# Reading a minibinder's interface with a Brucella DUF2195 family protein

The starting design is a 72-residue minibinder against a DUF2195 family protein from Brucella.

Target: MAVFLCAISAGQAASSDAVEIDLQNGLSACADLKPGQVRRQANIVSFDARFNLHRSIGMCGCMSALVNYTASVDINGIRQKLQQGIIPLAREGDRTLILASDQNLIAGKDVRVELSCAGPL

Starting design: DEELKEIEKRIKELAKDYDTIIVQVAMPDKDKKKMKDFLLNVFKKLNFELTAVFKLSSNPPIYQFTFKRKPN

Structure prediction before any mutation:
Amino acid sequence: MAVFLCAISAGQAASSDAVEIDLQNGLSACADLKPGQVRRQANIVSFDARFNLHRSIGMCGCMSALVNYTASVDINGIRQKLQQGIIPLAREGDRTLILASDQNLIAGKDVRVELSCAGPL
Amino acid sequence: DEELKEIEKRIKELAKDYDTIIVQVAMPDKDKKKMKDFLLNVFKKLNFELTAVFKLSSNPPIYQFTFKRKPN
């Protein structure tokens, strides 16, 4: 078993069933995403994301400082989009990304979160 | 094996003072379940629950396991 420990860190957080999330950062050449805790409020499921910019996302081909993200699950072999949003990322910092409007939509499933440049106007 | 014992030791030390513990591990995808099961066993003894698993990267594979102390 080849294991390399990258980090162990600690803080304060909220609870419930574990969410499985696959982060596909299409802007990784410009921005790093470090996820934190998953939150549940009124059945809405979200997670905290810290973005660190080592260069402007324009250097990754983005036409603006806006980032598109999607959250999706696989249902019967078909990828179903649950959430889509636009995140301003001209500056690094903390953002909250919504995964689903109802936690039952993601229960027992792998959630894929994809980041990309926001499309053309 | 000895790496797993060191990981457990560090987790136990952090659990004395913190309610959230995040473990990031670089490992092949095939080892994810084994690592998850190991961490679940360690944290269960400490009254922590797994709240999320993030796959942060595919090449190299890097996973984050996010744990939180259960309320009393």

All structures and outcomes here come from computation, not experiment.

The binder's second strand pairs with the target's backbone from Val19 to Leu23, while its first strand follows the target's N-terminal stretch. Binder Phe54 rests against target Ile21, Leu23, Pro35 and Phe47. From the second helix, binder Lys32 and Lys36 form salt bridges with target Glu20.

Mutations are always in the binder. Each design is built on the current lead, initially the starting design, and its mutations carry forward only if it takes over.

## Design 1

Q: Do Ala26 to Glu and Phe54 to Asp leave the target bound more firmly than the current lead does?

A: No, less firmly, the prediction says, and no reliable pose emerges. Ala26 bonded to target Phe4 through its backbone, which glutamate could also do. The likelier problem is replacing the Phe54 ring with a charge among hydrophobic target residues.

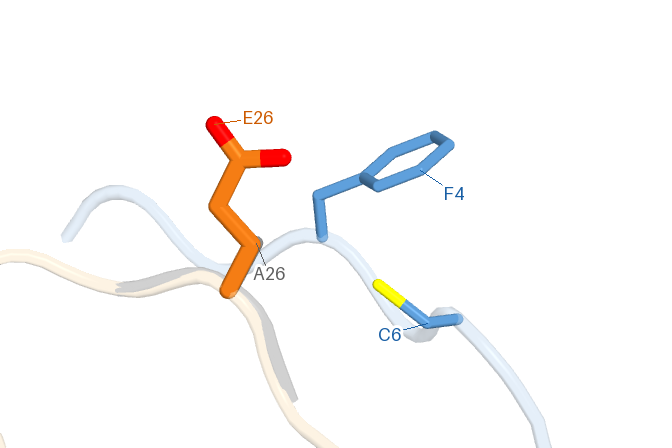
Ala26 to Glu near target Phe4 and Cys6, overlaid on the earlier pose, with the old side chain gray, the new orange and target residues blue. Each close-up shows one of several predicted models, with close polar atoms joined by dashes; a bond that most other predictions lack is treated as absent in the text.

## Design 2

Q: Do Tyr18 to Phe, Ile21 to Leu, Val25 to Ile and Ala52 to Glu improve binding, or are they a liability?

A: They are a predicted liability, leaving the binder's placement uncertain. Three swaps are conservative. The fourth puts a long, charged side chain where Ala52 touched target Val38, a plausible but unproven cause.

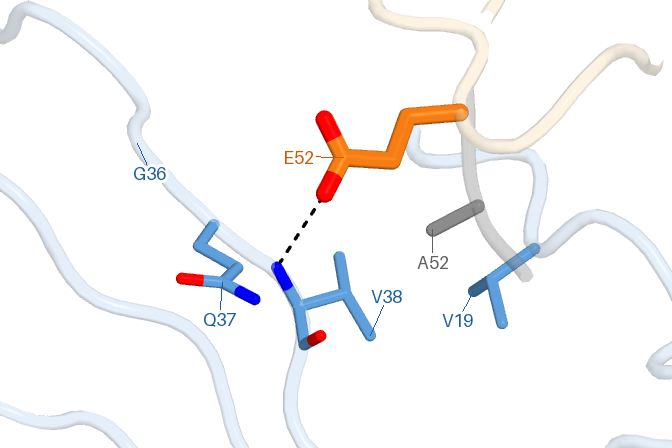
Ala52 to Glu with target Val19, Gly36, Gln37 and Val38.

## Design 3

Q: How do Ile7 to Leu, Ala26 to Glu and Met35 to Phe affect binding strength?

A: Predicted strength is essentially unaffected, so the current lead stays. Leu7 gains packing against target Val3 and Leu5, position 35 moves from target Val3 to Met1, and position 26 switches backbone partner from target Phe4 to Ala2. Glu26 being tolerated here strengthens the suspicion against Asp54.

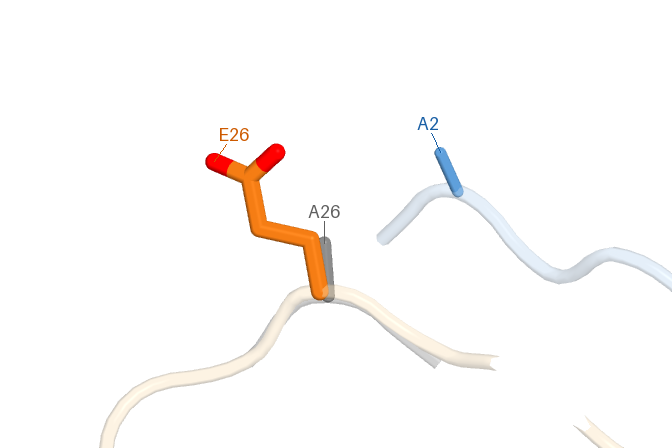
Ala26 to Glu beside target Ala2, with the old binder overlaid on the new pose.

## Design 4

Q: Is the target held more firmly with Ile7 to Val, Lys55 to Glu, Gln64 to Trp and Phe67 to Gln?

A: No, the modelled hold is weaker, with no dependable pose. Lys55 lay against target Asp22, which could repel glutamate. Tryptophan might also crowd target Pro35, whose backbone Gln64 hydrogen-bonded.

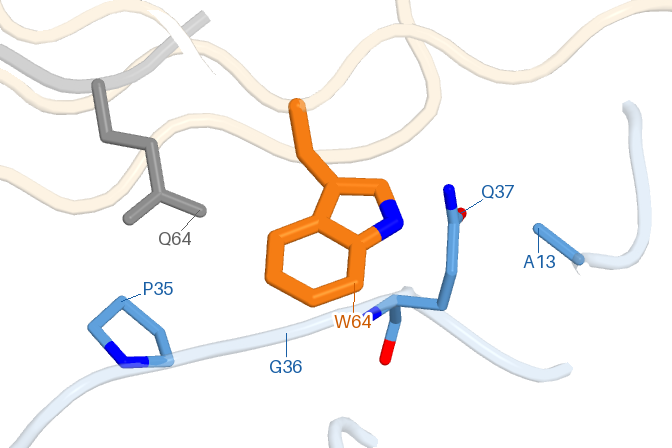
Gln64 to Trp, overlaid on the earlier pose, with target Ala13, Pro35, Gly36 and Gln37.

## Design 5

Q: Are Lys36 to Tyr and Glu49 to Tyr an improvement or a liability?

A: A liability in the prediction, which finds no convincing arrangement. Glu49 only grazed target Ser15 and Ser16, so losing the Lys36 salt bridge to target Glu20 seems the more likely cause.

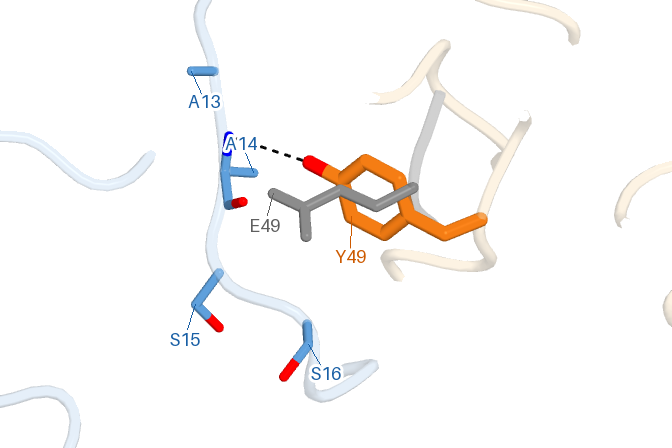
Glu49 to Tyr beside target Ala13 through Ser16.

## Design 6

Q: What impact do Glu3 to Asp, Gln24 to Leu, Asp31 to Glu and Gln64 to Val have on binding strength?

A: Computed strength decreases, and the pose becomes uncertain. Gln24 paired with the backbone of target Cys6 and Ala7, and Gln64 bonded to that of target Pro35. Making both positions nonpolar may hurt, but neither change is isolated.

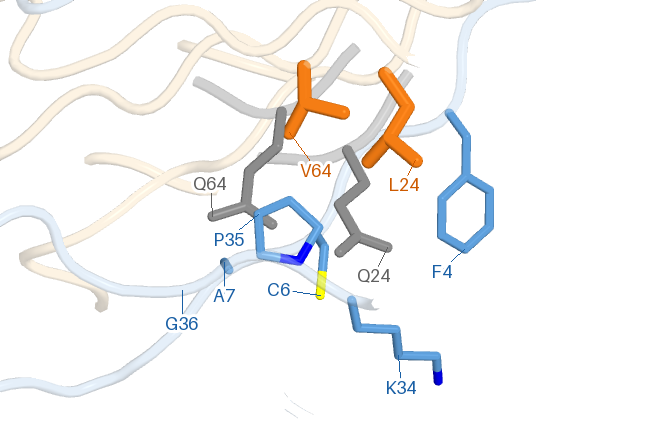
Gln24 to Leu and Gln64 to Val with target Phe4, Cys6, Ala7, Lys34 and Pro35.

## Design 7

Q: Do Val53 to Ala, Phe54 to Val and Lys55 to His give a firmer grip than the current lead's?

A: No, a looser grip is predicted, without a trustworthy pose. All three sit in the strand paired with target Val19 to Leu23. Smaller side chains at 53 and 54 probably sacrifice packing, and histidine offers target Asp22 little positive charge.

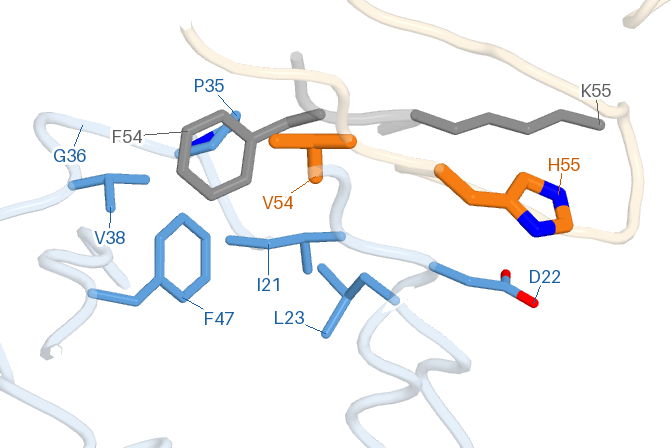
Phe54 to Val and Lys55 to His with target Ile21, Asp22, Leu23, Pro35 and Phe47.

## Design 8

Q: Do Ile22 to Ala and Lys55 to Arg help binding or hinder it?

A: They improve predicted binding, and this becomes the current lead. Arg55 keeps the backbone bonds to target Ile21 and Leu23 and adds a salt bridge to target Asp22, plausibly through its longer reach. The first strand also shifts: position 22 now pairs with target Cys6 instead of Ser9 and touches Ile8. Either change could contribute.

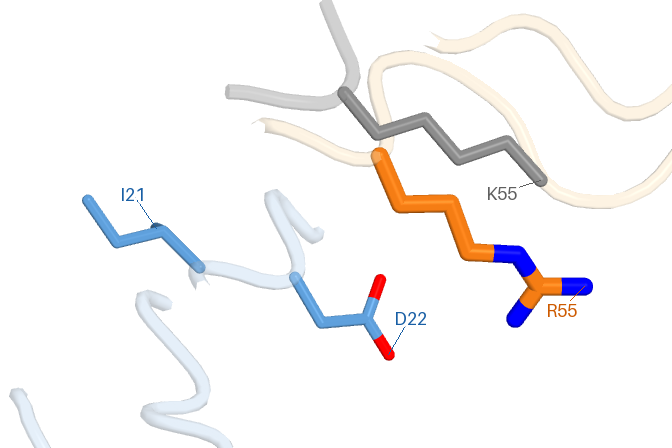
Lys55 to Arg with target Ile21 and Asp22.

## Design 9

Q: What happens to binding strength with Ile7 to Thr, Asp17 to Ala and Lys68 to Glu?

A: Predicted strength increases, and all three carry forward. The contacts do not explain why. Thr7 loosens against target Val3, position 17 has no steady partner either way, and Glu68 gives up lysine's hydrogen bond to target Gly11. Binder Thr20 and Thr51 also lose contacts with target Gln37.

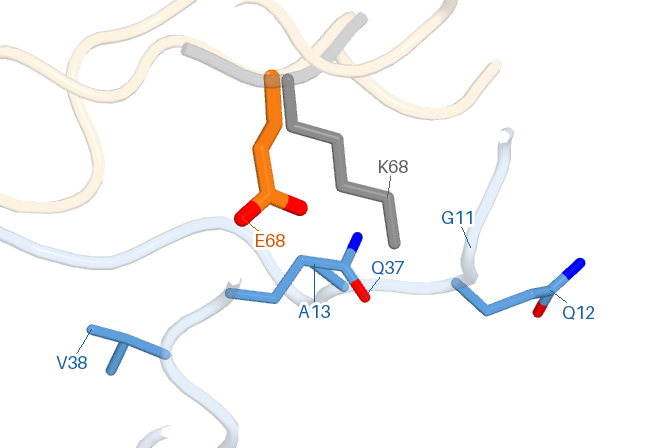
Lys68 to Glu with target Gly11, Gln12, Ala13, Gln37 and Val38.

## Design 10

Q: Does Thr20 to Ile leave the target bound more firmly?

A: No, about as firmly in the model, and it is not kept. Isoleucine retains the contacts with target Ile8 but trades a hydrogen bond to target Gln37 for packing, suggesting the hydroxyl is dispensable. Binder Phe54 also picks up target Val38.

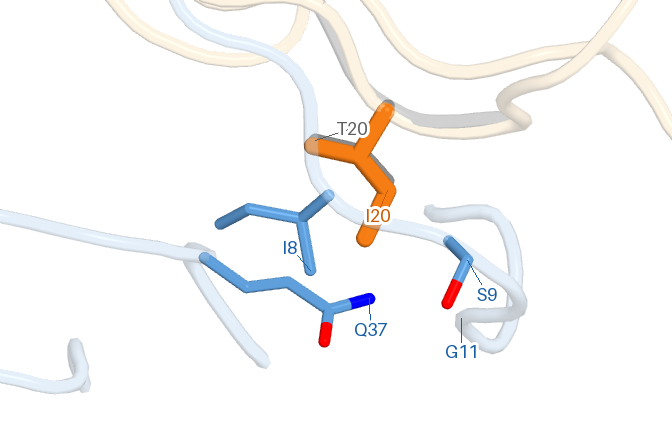
Thr20 to Ile with target Ile8, Ser9, Gly11 and Gln37.

## Design 11

Q: Does Glu49 to Arg improve binding, or is it a liability?

A: Neither; it is predicted to be neutral and is left behind. Packing against target Ser15 gives way to hydrogen bonds with the backbone of target Ala14 and Ser16. Such bonds at the interface's edge may merely replace bonds to water.

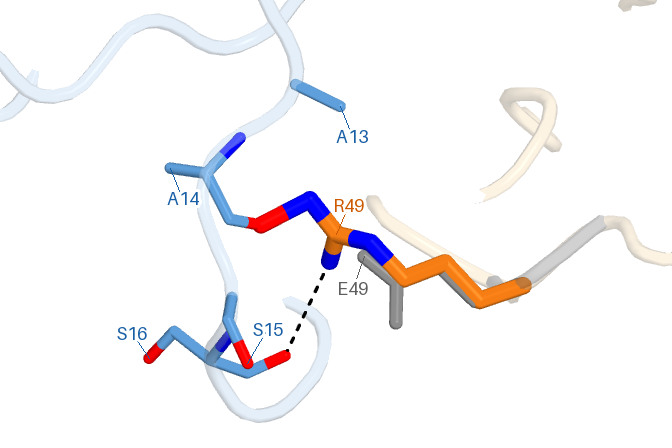
Glu49 to Arg beside target Ala13 through Ser16.

## Design 12

Q: How does binding strength respond to Glu3 to Asp, Asp19 to Pro, Glu49 to Gln and Arg55 to Gln?

A: Computed strength falls sharply. Gln55 preserves the strand pairing but loses the salt bridge to target Asp22, again suggesting that charge matters here. Positions 3, 19 and 49 also lose their packing against target Met1, Ala10 and Ser15, respectively, so the cause may be shared.

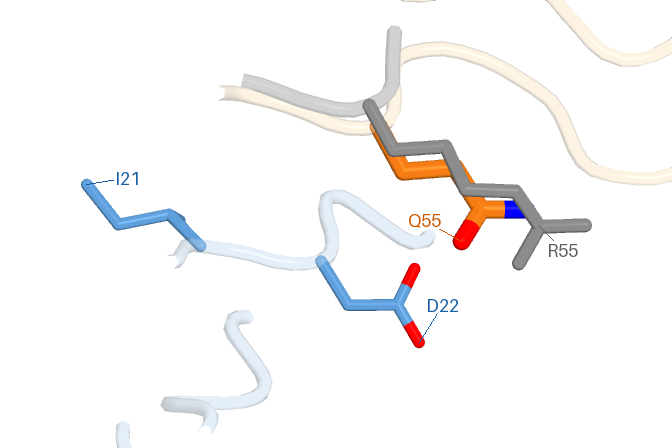
Arg55 to Gln with target Ile21 and Asp22.

## Design 13

Q: Do Ala26 to Phe, Lys36 to Leu, Phe54 to His and Pro71 to Ser bind the target more firmly than the current lead?

A: No, far less firmly by prediction, and no credible pose remains. Leu36 cannot form a salt bridge with target Glu20, and histidine's smaller, polar ring probably suits the hydrophobic patch around target Ile21 poorly.

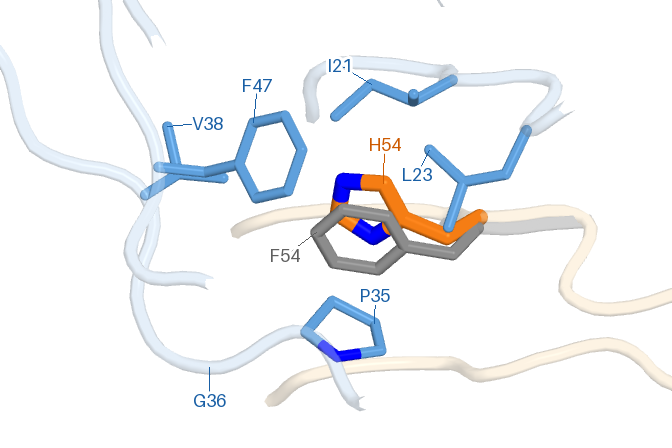
Phe54 to His, overlaid on the earlier pose, with target Ile21, Leu23, Pro35 and Phe47.

## Design 14

Q: Do Arg10 to Met and Phe54 to Leu benefit binding or harm it?

A: The predicted harm is large, and the binder cannot be placed reliably. Leucine is hydrophobic, so position 54 may need a broad, flat ring as well. Arg10 touched target Leu5, however, and its replacement could contribute.

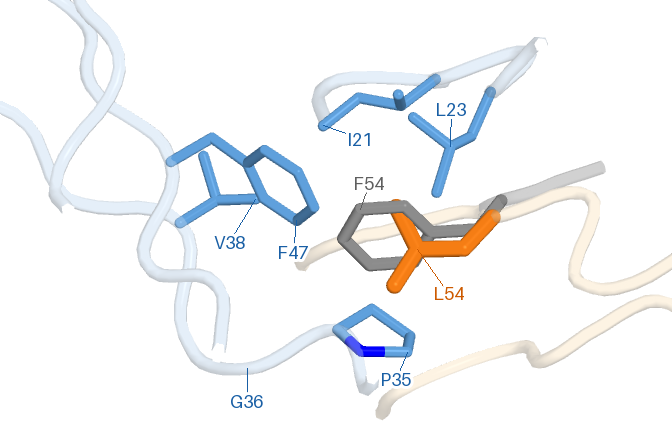
Phe54 to Leu with target Ile21, Leu23, Pro35 and Phe47.

## Design 15

Q: What effect do Ile11 to Met, Tyr18 to Leu, Ala26 to Gly and Glu49 to Leu have on binding strength?

A: Modelled strength drops steeply, leaving the pose in doubt. The original residues met target Leu5, Ala7, Ala2 and Ser15, respectively. Glycine could loosen the first strand, but these contacts single out no cause.

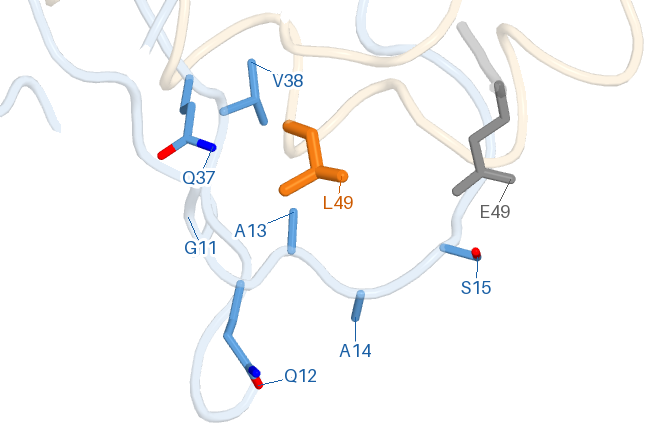
Glu49 to Leu, overlaid on the earlier pose, with target Gly11 through Ser15, Gln37 and Val38.

## Design 16

Q: Does Gln24 to Glu hold the target more firmly?

A: Yes, more firmly in the prediction, making this the current lead. Glu24 keeps the backbone bond to target Phe4 and adds a salt bridge to target Lys34. This lone mutation barely alters shape, so the charge is the likely reason. Binder Tyr18 also gains packing against target Ile8.

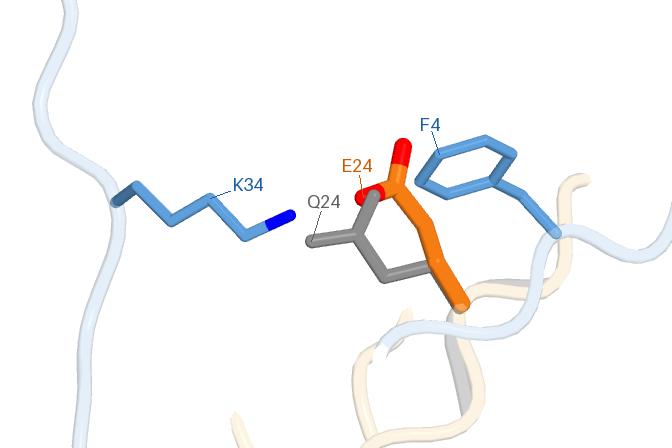
Gln24 to Glu with target Phe4 and Lys34.

## Design 17

Q: Are Glu3 to Phe and Lys32 to Tyr an asset or a liability?

A: A predicted liability. Phe3 extends its packing from target Met1 to Ala2 and Val3, but Tyr32 loses the salt bridge to target Glu20, and binder Val53 stops packing against that residue. The losses around Glu20 apparently outweigh the extra packing.

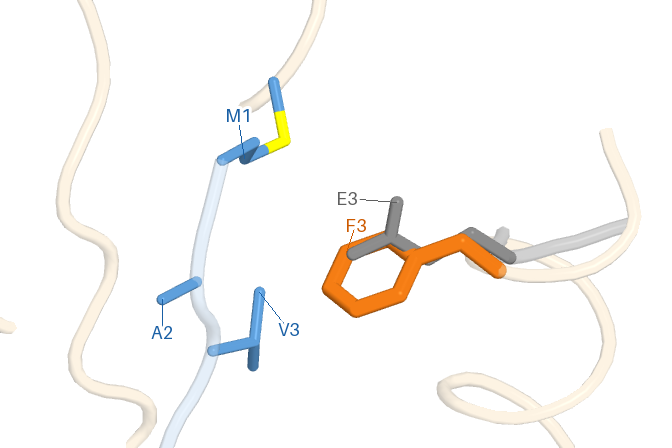
Glu3 to Phe with target Met1, Ala2 and Val3.

## Design 18

Q: How do Thr20 to Tyr, Val23 to Leu, Leu40 to Ile and Phe54 to Tyr affect binding strength?

A: Predicted strength increases, and all four are kept. Tyr54 preserves the ring's packing and adds a hydrogen bond to the backbone of target Gly36, a plausible but unisolated source of the gain. Tyr20 leaves target Ile8 and packs against Gln37, while Leu23 and Ile40 have no steady target partner. Binder Ile11 and Ala52 lose their packing against target Leu5 and Val38, respectively.

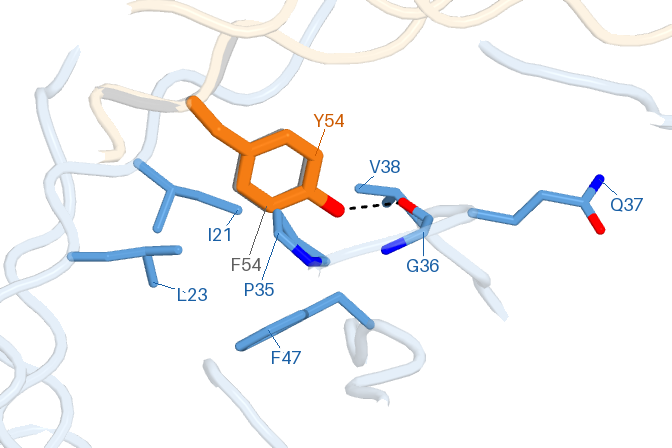
Phe54 to Tyr with target Ile21, Leu23, Pro35, Gly36 and Phe47.

## What this target wants

Design 18 is the best overall, with a confidently modelled interface and far better predicted binding than the start. It combines the mutations of designs 8, 9, 16 and 18.

Final design: DEELKETEKRIKELAKAYDYIALEVAMPDKDKKKMKDFLINVFKKLNFELTAVYRLSSNPPIYQFTFERKPN

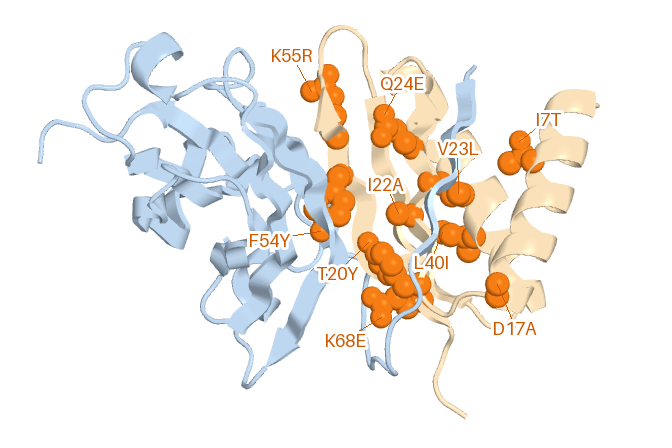
The final complex, with the target pale blue, the binder pale orange and side chains that differ from the start as orange spheres.

The predictions favor a binder whose Thr51, Val53 and Arg55 pair with the backbone of target Val19, Ile21 and Leu23. Binder position 54 appears to need a large aromatic ring against target Ile21, Leu23, Pro35 and Phe47, with tyrosine also reaching Gly36.

Around this core, the predictions favor complementary charges: binder Arg55 for target Asp22, binder Lys32 and Lys36 for target Glu20, and binder Glu24 for target Lys34. Binder Gln64 bonds to target Pro35, while binder Tyr20 and Glu68 meet target Gln37.

The predictions argue against removing those charges or putting Asp, Val, His or Leu at binder position 54, although each such change came with other mutations. Extra packing on the target's N-terminal stretch, whose contacts shift between models, brings no dependable predicted benefit.